Researcher: A lone tyrosine sits among the aliphatic and charged residues of this site on our target, a WYL domain-containing protein.

The target sequence is: MDEQMLLMFADAIERKRLLRVTFTTRSGEERSRRCAPLDLAPSERAKIKFYKYHKWDLDIEPRPHFLSLSPEQVVQLEITTESFMPEQIVTWARKNPWTIIRDWGSLS

The starting minibinder, 74 residues long, is: MKFSKAVKEIIEILKIPDPKEATRRGIAHFKKNPDDPYLMRYGVKLILFFAKLYGVGKKEIKELEEFLEKERSR

Computed backbone of the complex, before any changes:
Amino acid sequence: MDEQMLLMFADAIERKRLLRVTFTTRSGEERSRRCAPLDLAPSERAKIKFYKYHKWDLDIEPRPHFLSLSPEQVVQLEITTESFMPEQIVTWARKNPWTIIRDWGSLS
Amino acid sequence: MKFSKAVKEIIEILKIPDPKEATRRGIAHFKKNPDDPYLMRYGVKLILFFAKLYGVGKKEIKELEEFLEKERSR
């Protein structure tokens, strides 16, 4: 586990900064995408609790969509100089509060 | 990103396998560094996330939430 990545991810959420995410797909391919960080979300498999990085992948074809990565899939996170507007990303009705608290105005 | 000594300690705390011990050490660390803006804004959120994920007791959760309430009122 890369604890520095966790701190960077939380920082990018609060500051509304895009991340360049290098990750491994399930088929073993390495990909690098610009993503807006969304949340650090709990997950559970076979009684084992763990977490996933929830992101909005801006570079995926044919259009941006949701990307959920386990920590083992993430090779590198790099904070970029680009910012995002949460209201342009989060267009769905949220069922649950965010796990990582943030100040995104009406979308907090 | 440059990490202060106080932030580097949170990195070590996050490595502790026992979630109750990690949470208690996190709380103690936040009490020692109440004016560190990075810890109060981000460190507390991460420790709180893992405390809830792993079911650490209500007392520890309340203490962490109090740090967040203080930070929001600044």
């Amino acid at each position: 586990m890369d604890e520095q990545m966790l701190l960077m991810f939380a920082d990018a959420i609060e500051r509304k900064r895009l991340l360049r995410v290098t990750f491994t797909t399930r088929s073993g391919e390495e990909r690098s995408r610009r993503c807006a960080p969304l949340d650090l979300a709990p997950s559970e498999r076979a009684k084992i609790k763990f977490y996933k990085y929830h992101k909005w992948d801006l570079d995926i074809e044919p259009r941006p969509h949701f990307l959920s990565l386990s920590p083992e899939q993430v090779v590198q996170l790099e904070i970029t100089t680009e910012s995002f507007m949460p209201e342009q990303i989060v267009t769905w009705a949220r069922k649950n509060p965010w796990t990582i608290i943030r100040d995104w105005g009406s979308l907090s | 990103m440059k990490f202060s000594k106080a932030v580097k300690e949170i990195i070590e705390i996050l490595k502790i396998p026992d979630p109750k011990e990690a949470t208690r050490r996190g709380i103690a660390h936040f009490k020692k560094n109440p004016d560190d803006p990075y810890l109060m804004r981000y460190g507390v959120k991460l420790i709180l996330f893992f405390a809830k994920l792993y079911g650490v007791g209500k007392k520890e959760i309340k203490e962490l939430e109090e740090f967040l309430e203080k930070e929001r009122s600044r």

What are the outcomes based on?

Modeller: Every structure and outcome here is computed, with no measured affinity behind it.

Researcher: What do L46K and F49V in helix 3 do, together with L68R in helix 4?

Modeller: Predicted binding is greatly reduced. Originally, binder Leu46 rests against target Leu6 and Leu7, binder Phe49 nestles among target Leu40, Ala41, Tyr51, Thr99 and Ile100, and binder Leu68 grazes target Ile101. The variant has no reliable placement, plausibly because it adds charge and removes bulk at a largely nonpolar surface.

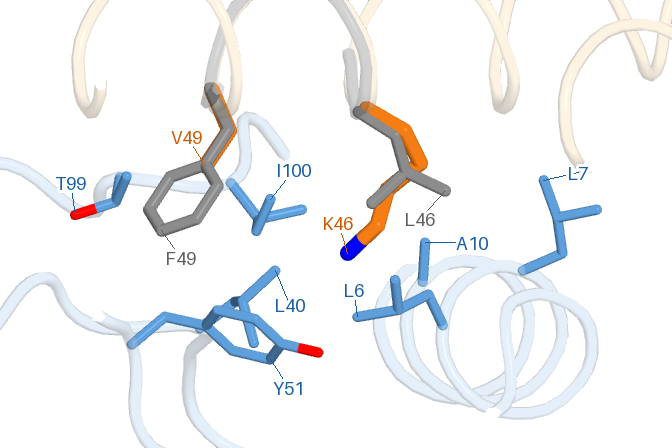
L46K and F49V overlaid on the earlier pose near target Leu6, Leu7 and Tyr51, with old side chains gray, new ones orange and target residues blue. Here and below, any dashes link polar atoms that lie close in one sampled model; the text counts only contacts that most of the models share.

Researcher: And L46I with F49Y?

Modeller: The predicted effect is strongly negative, with no dependable binding geometry. Isoleucine branches closer to the backbone and tyrosine adds a hydroxyl, so either may fit those same surfaces poorly.

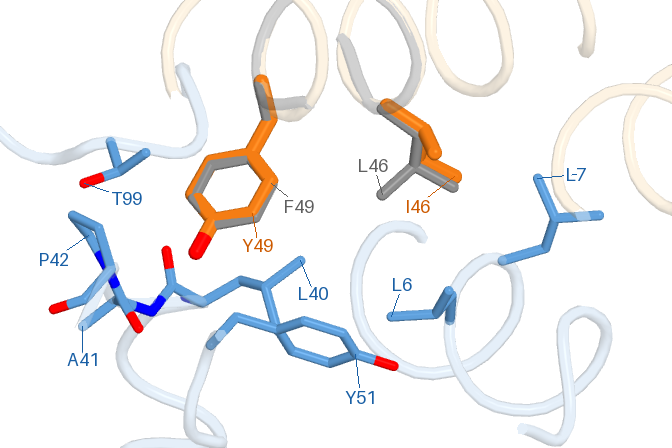
L46I and F49Y overlaid on the earlier pose near target Leu6, Leu40 and Tyr51.

Researcher: What about F3L, in the opening loop, with F49E?

Modeller: They are expected to hurt badly. Binder Phe3 originally meets target Gln4, but the new contacts are uncertain. Burying glutamate in place of binder Phe49 seems the likelier problem.

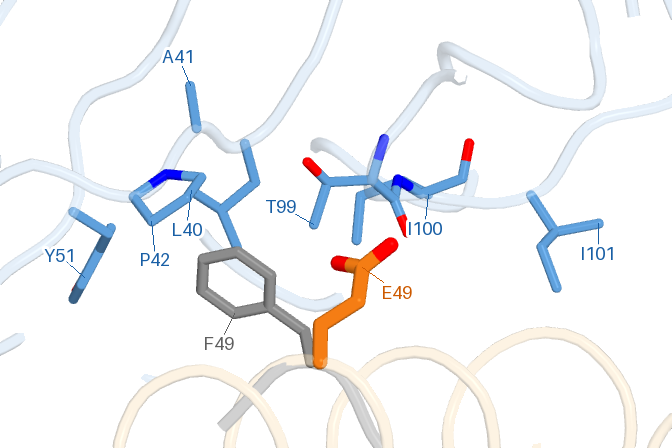
F49E overlaid on the earlier pose near target Leu40, Tyr51 and Ile100.

Researcher: How do K45N, K52R and L53M, all in helix 3, fare?

Modeller: Predicted binding is greatly improved, making this variant the current lead. Binder Asn45 gives up lysine's salt bridge to target Glu14 but still hydrogen-bonds to the backbone of target Ile101. Binder Arg52 brushes target Thr99 and Ile101, where lysine made no lasting contact. Binder Met53 keeps target Pro42 while losing leucine's contacts with target Lys49 and Phe50.

Elsewhere, binder Leu14 and Phe50 pick up target Lys49, and binder Tyr38 shifts its hydrogen bond from target Leu7 to Asp11. The interface may settle differently, but no single mutation can take the credit.

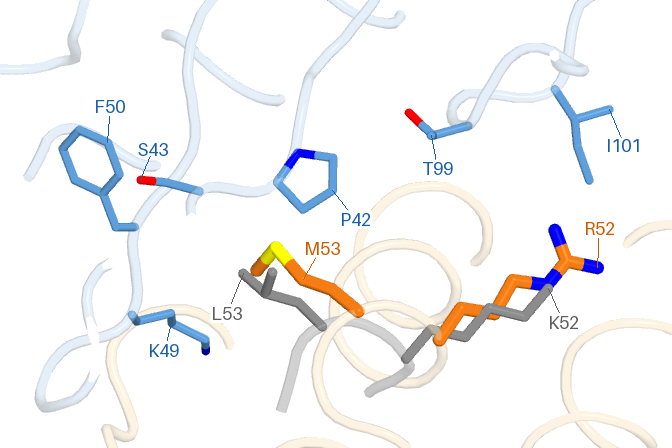
L53M and K52R near target Pro42, Lys49, Thr99 and Ile101.

Researcher: What does L68F do to that lead?

Modeller: It is computed to be unfavorable. The ring contacts target Ile101 more fully than leucine did, but binder Arg72 loses its contact there, suggesting competition for space.

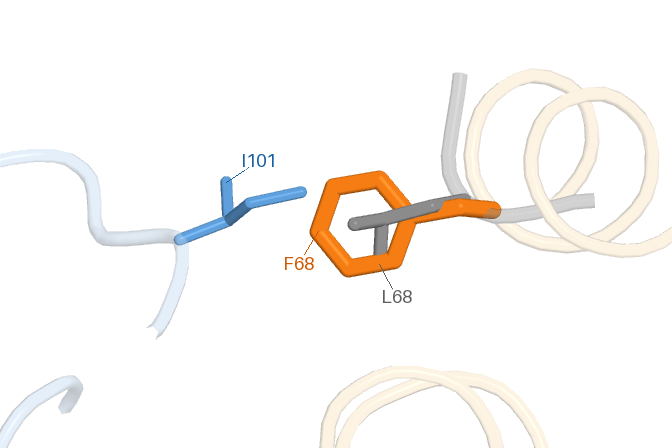
L68F beside target Ile101.

Researcher: And Y42W, L46M and R52E along helix 3?

Modeller: Predicted binding falls sharply, and the complex becomes uncertain. In the current lead, binder Tyr42 lies against target Ala10, Asp11 and Glu14, hydrogen-bonding to Asp11. Tryptophan may be too bulky there, though the flexible methionine or the charge reversal could also matter.

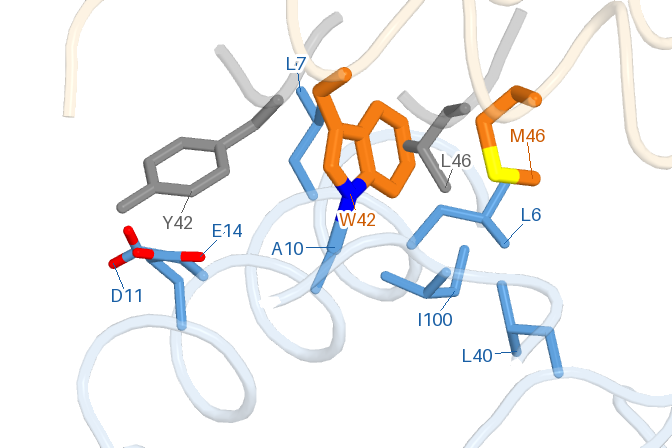
Y42W and L46M near target Leu6, Leu7, Asp11 and Glu14.

Researcher: What about F49V with Y54F?

Modeller: The pair is computed to be very unfavorable, leaving no trustworthy placement. Valine probably underfills the space around binder Phe49. Binder Tyr54, further along helix 3, hydrogen-bonds to the target backbone at Ile48 and Phe50, and phenylalanine lacks its hydroxyl.

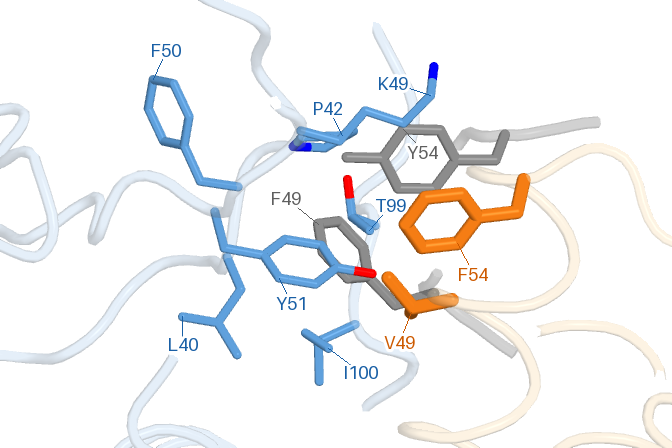
F49V and Y54F near target Leu40, Lys49, Phe50 and Tyr51.

Researcher: What does L14D in helix 1 do alone?

Modeller: It is expected to hurt severely, and no clear docking emerges. Binder Leu14 lies against target Glu3, with a backbone hydrogen bond to target Lys49. Aspartate would plausibly repel that glutamate.

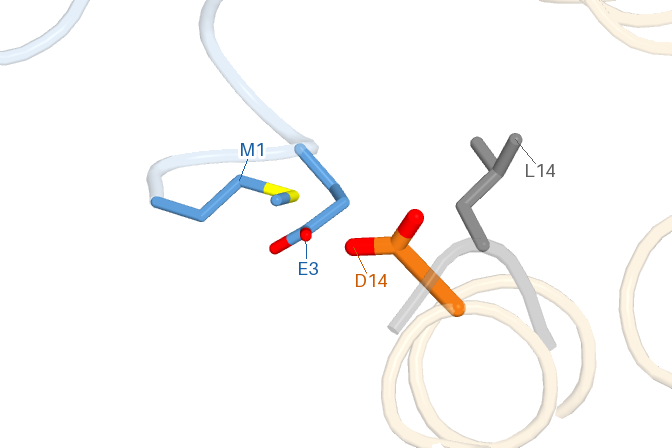
L14D overlaid on the earlier pose near target Met1 and Glu3.

Researcher: Suppose the rings trade places, with Y42F and F49Y?

Modeller: The predicted effect is strongly negative, with the new contacts unresolved. This removes a hydroxyl suited to target Asp11 and adds one near nonpolar target Leu40 and Pro42. Either could be costly.

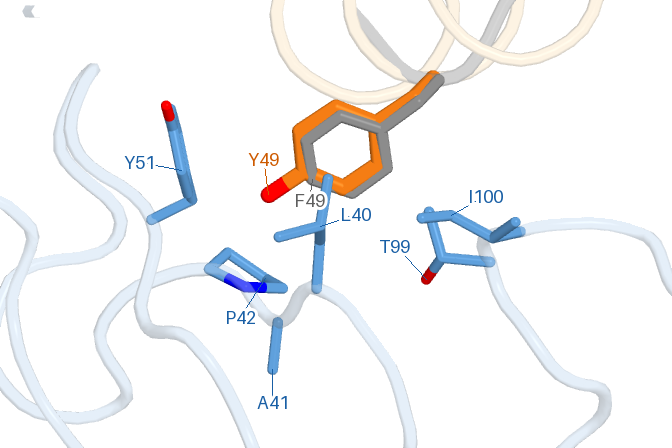
F49Y among target Leu40, Pro42 and Tyr51.

Researcher: And L46K with F49L?

Modeller: Predicted binding is much reduced, without a credible bound arrangement. Leucine stays hydrophobic but lacks the ring's broad face, while lysine would bring charge against target Leu6 and Leu7.

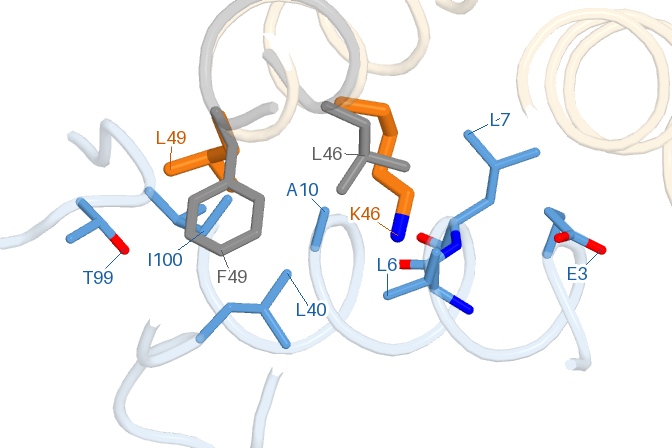
L46K and F49L overlaid on the earlier pose near target Leu6, Leu7 and Leu40.

Researcher: What about I10A in helix 1 with F67I in helix 4?

Modeller: They are expected to help, and both join the current lead. Neither position steadily touches the target before or after, and binder Leu14 and Phe50 lose their contacts with target Lys49. The contacts do not explain this gain.

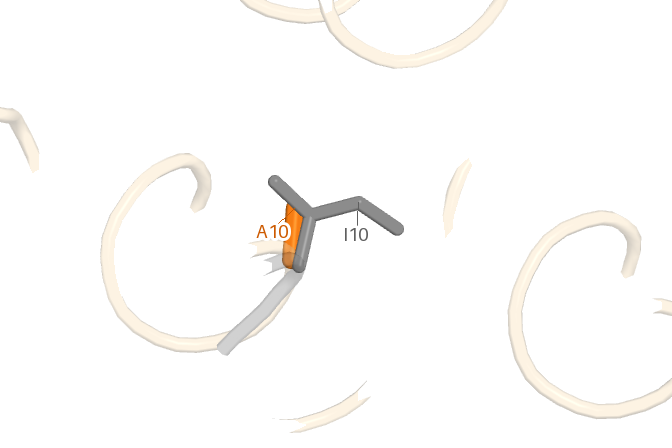
I10A, with no target residue close enough to draw.

Researcher: How do I11H and L14N in helix 1 fare?

Modeller: They are computed to be highly unfavorable, leaving the binder's position uncertain. Binder Ile11 covers target Gln4 and Leu7, and binder Leu14 meets target Glu3. Polar replacements may weaken that packing.

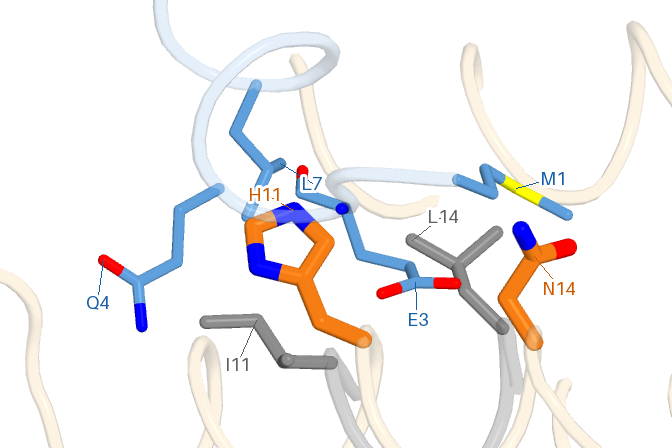
I11H and L14N overlaid on the earlier pose near target Glu3, Gln4 and Leu7.

Researcher: What does Y42H do alone?

Modeller: Predicted binding is improved, so this becomes the current lead. Like tyrosine, histidine contacts target Ala10, Asp11 and Glu14 and hydrogen-bonds to Asp11. A smaller polar ring may suit this acidic patch, though the unchanged contacts leave the reason open.

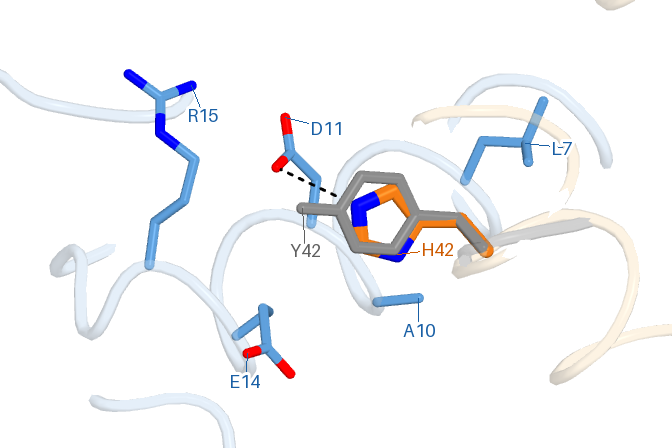
Y42H beside target Ala10, Asp11 and Glu14.

Researcher: And G43M in helix 3 with R72N in helix 4?

Modeller: The predicted effect is negative. Methionine rests on target Leu7, which glycine only skimmed. However, binder Arg72 had a salt bridge to target Glu14 and lay against target Ile101 and Arg102, whereas asparagine scarcely reaches Ile101. Binder Tyr38 also loses target Asp11. These losses may outweigh the added packing.

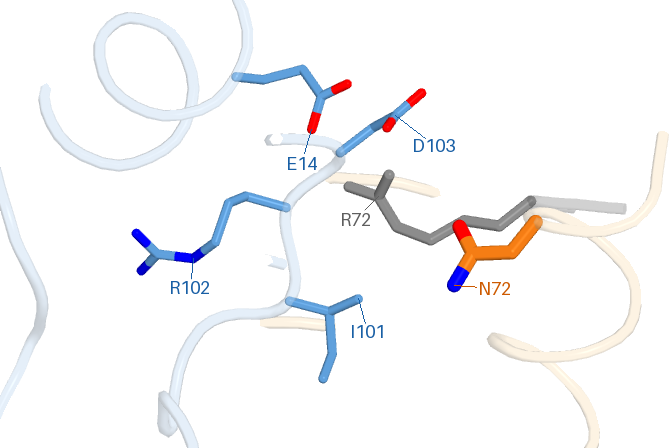
R72N near target Glu14, Ile101 and Arg102.

Researcher: What about L14Y, Y38L and R72Y?

Modeller: Together they are expected to hurt. Binder Tyr14 still meets target Glu3, but binder Leu38, in helix 3, loses target Asp11 and only grazes Leu7. Binder Tyr72 reaches target Asp103, yet trades the salt bridge with target Glu14 for a hydrogen bond. Binder Phe49 also loses target Ile100, so several causes are possible.

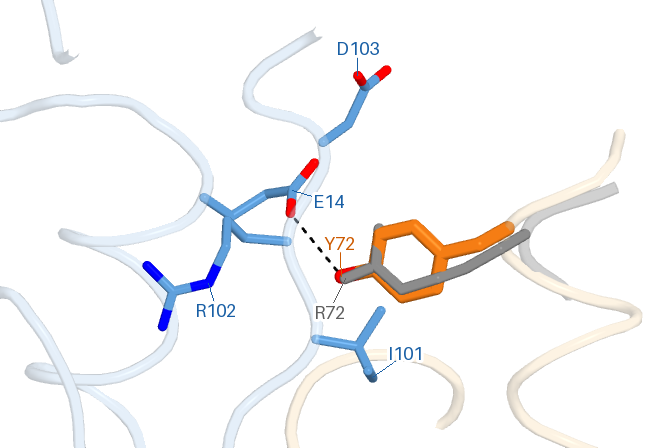
R72Y near target Glu14, Ile101 and Asp103.

Researcher: And D18G, in a loop, with F49Y?

Modeller: Predicted binding drops steeply. Binder position 18 makes no lasting target contact either way. Binder Tyr49 hydrogen-bonds to the backbone of target Leu40 but loses target Ala41, Pro42 and Tyr51. Accommodating the hydroxyl may cost packing, though glycine could also loosen the loop.

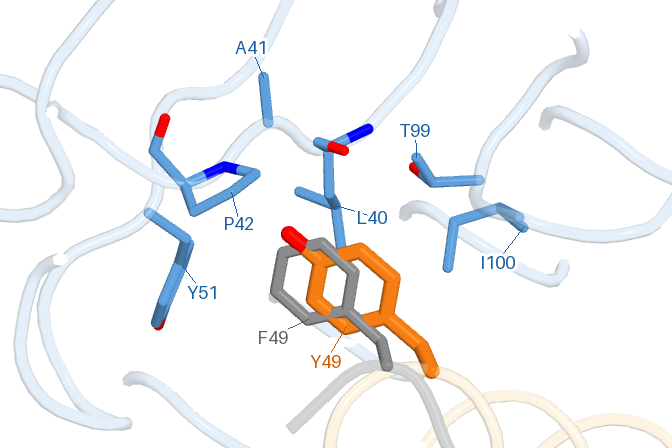
F49Y among target Leu40, Ala41, Pro42 and Tyr51.

Researcher: What does F49D do alone?

Modeller: Its predicted effect is strongly negative, with no reliable complex. This isolates binder position 49, where a short, charged side chain presumably cannot replace the ring's nonpolar packing.

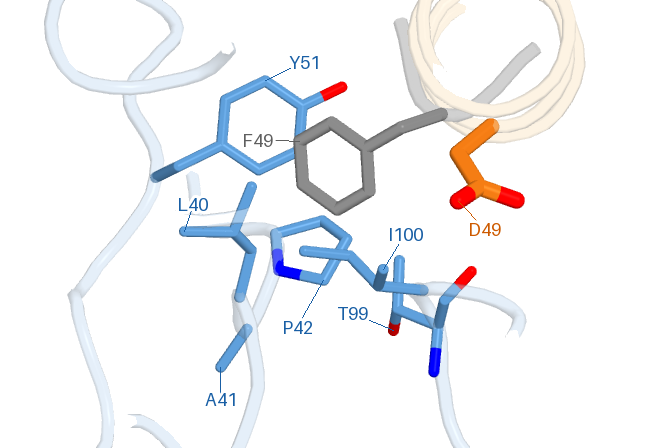
F49D among target Leu40, Tyr51 and Ile100.

Researcher: How about L46G with R52W?

Modeller: That variant is computed to be much less favorable, and its placement is unclear. Glycine removes the side chain covering target Leu6 and Leu7 and may destabilize the helix. Tryptophan adds bulk where arginine only brushed target Thr99.

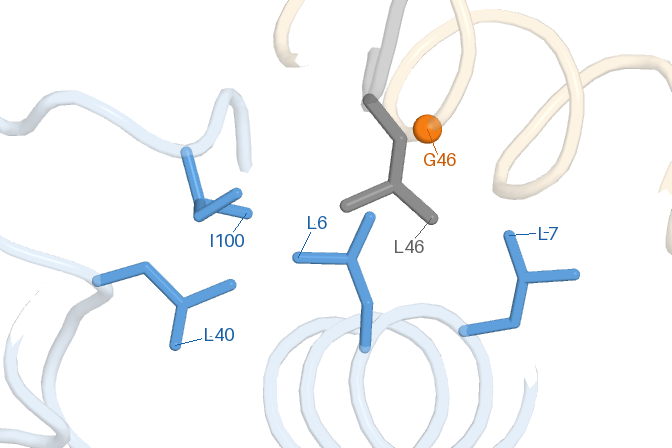
L46G near target Leu6 and Leu7.

Researcher: And M1H, at the amino terminus, with I11H and F49V?

Modeller: They are expected to hurt greatly, with no convincing docking. Binder Met1 hardly touches target Asp11, so disturbed packing at binder Ile11 or Phe49 is the likelier cause.

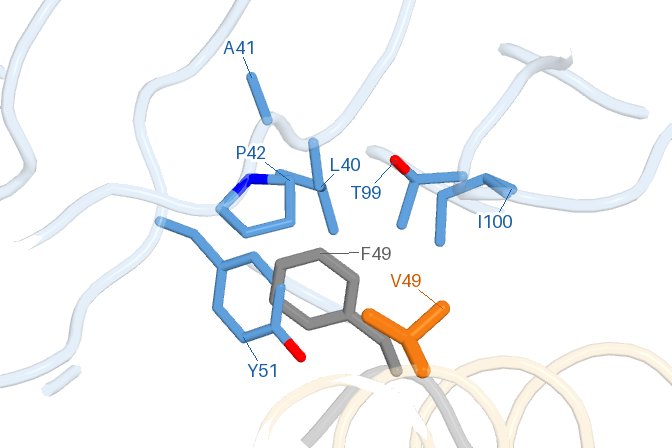
F49V among target Leu40, Pro42 and Tyr51.

Researcher: Which design comes out best overall?

Modeller: The one carrying I10A, Y42H, K45N, K52R, L53M and F67I. Its predicted binding is greatly improved over the start, and its interface is modelled with confidence.

Its sequence is: MKFSKAVKEAIEILKIPDPKEATRRGIAHFKKNPDDPYLMRHGVNLILFFARMYGVGKKEIKELEEILEKERSR

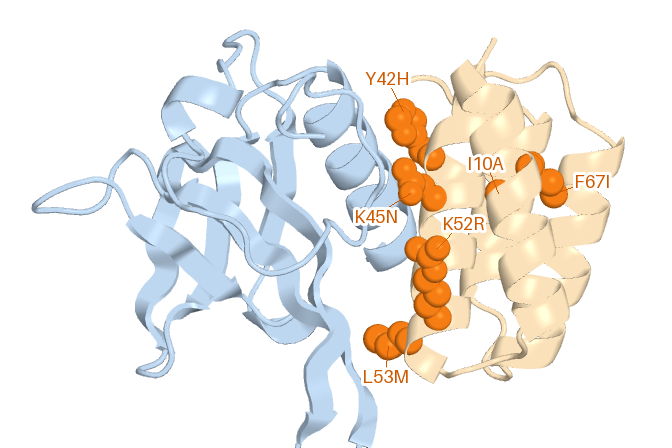
The final complex, with the target pale blue, the binder pale orange and side chains that differ from the start as orange spheres.

Researcher: What does this target want from a binder?

Modeller: The predictions favor a hydrophobic center on binder helix 3, with Phe49 against target Leu40, Pro42, Tyr51 and Ile100, and Leu46 against target Leu6 and Leu7. Every variant changing either fares far worse, although binder Leu46 never changes alone. Binder Ile11, Leu14, Tyr38 and Met53 extend the packing.

Around that center, they favor a small hydrogen-bonding ring, binder His42, at target Asp11, and a long positive side chain, binder Arg72, at target Glu14. Binder Asn45 bonds to the backbone of target Ile101, though its support comes only jointly with Arg52 and Met53.

They argue against charge, smaller side chains or an added hydroxyl in the center, an acid beside target Glu3, and phenylalanine at binder position 68.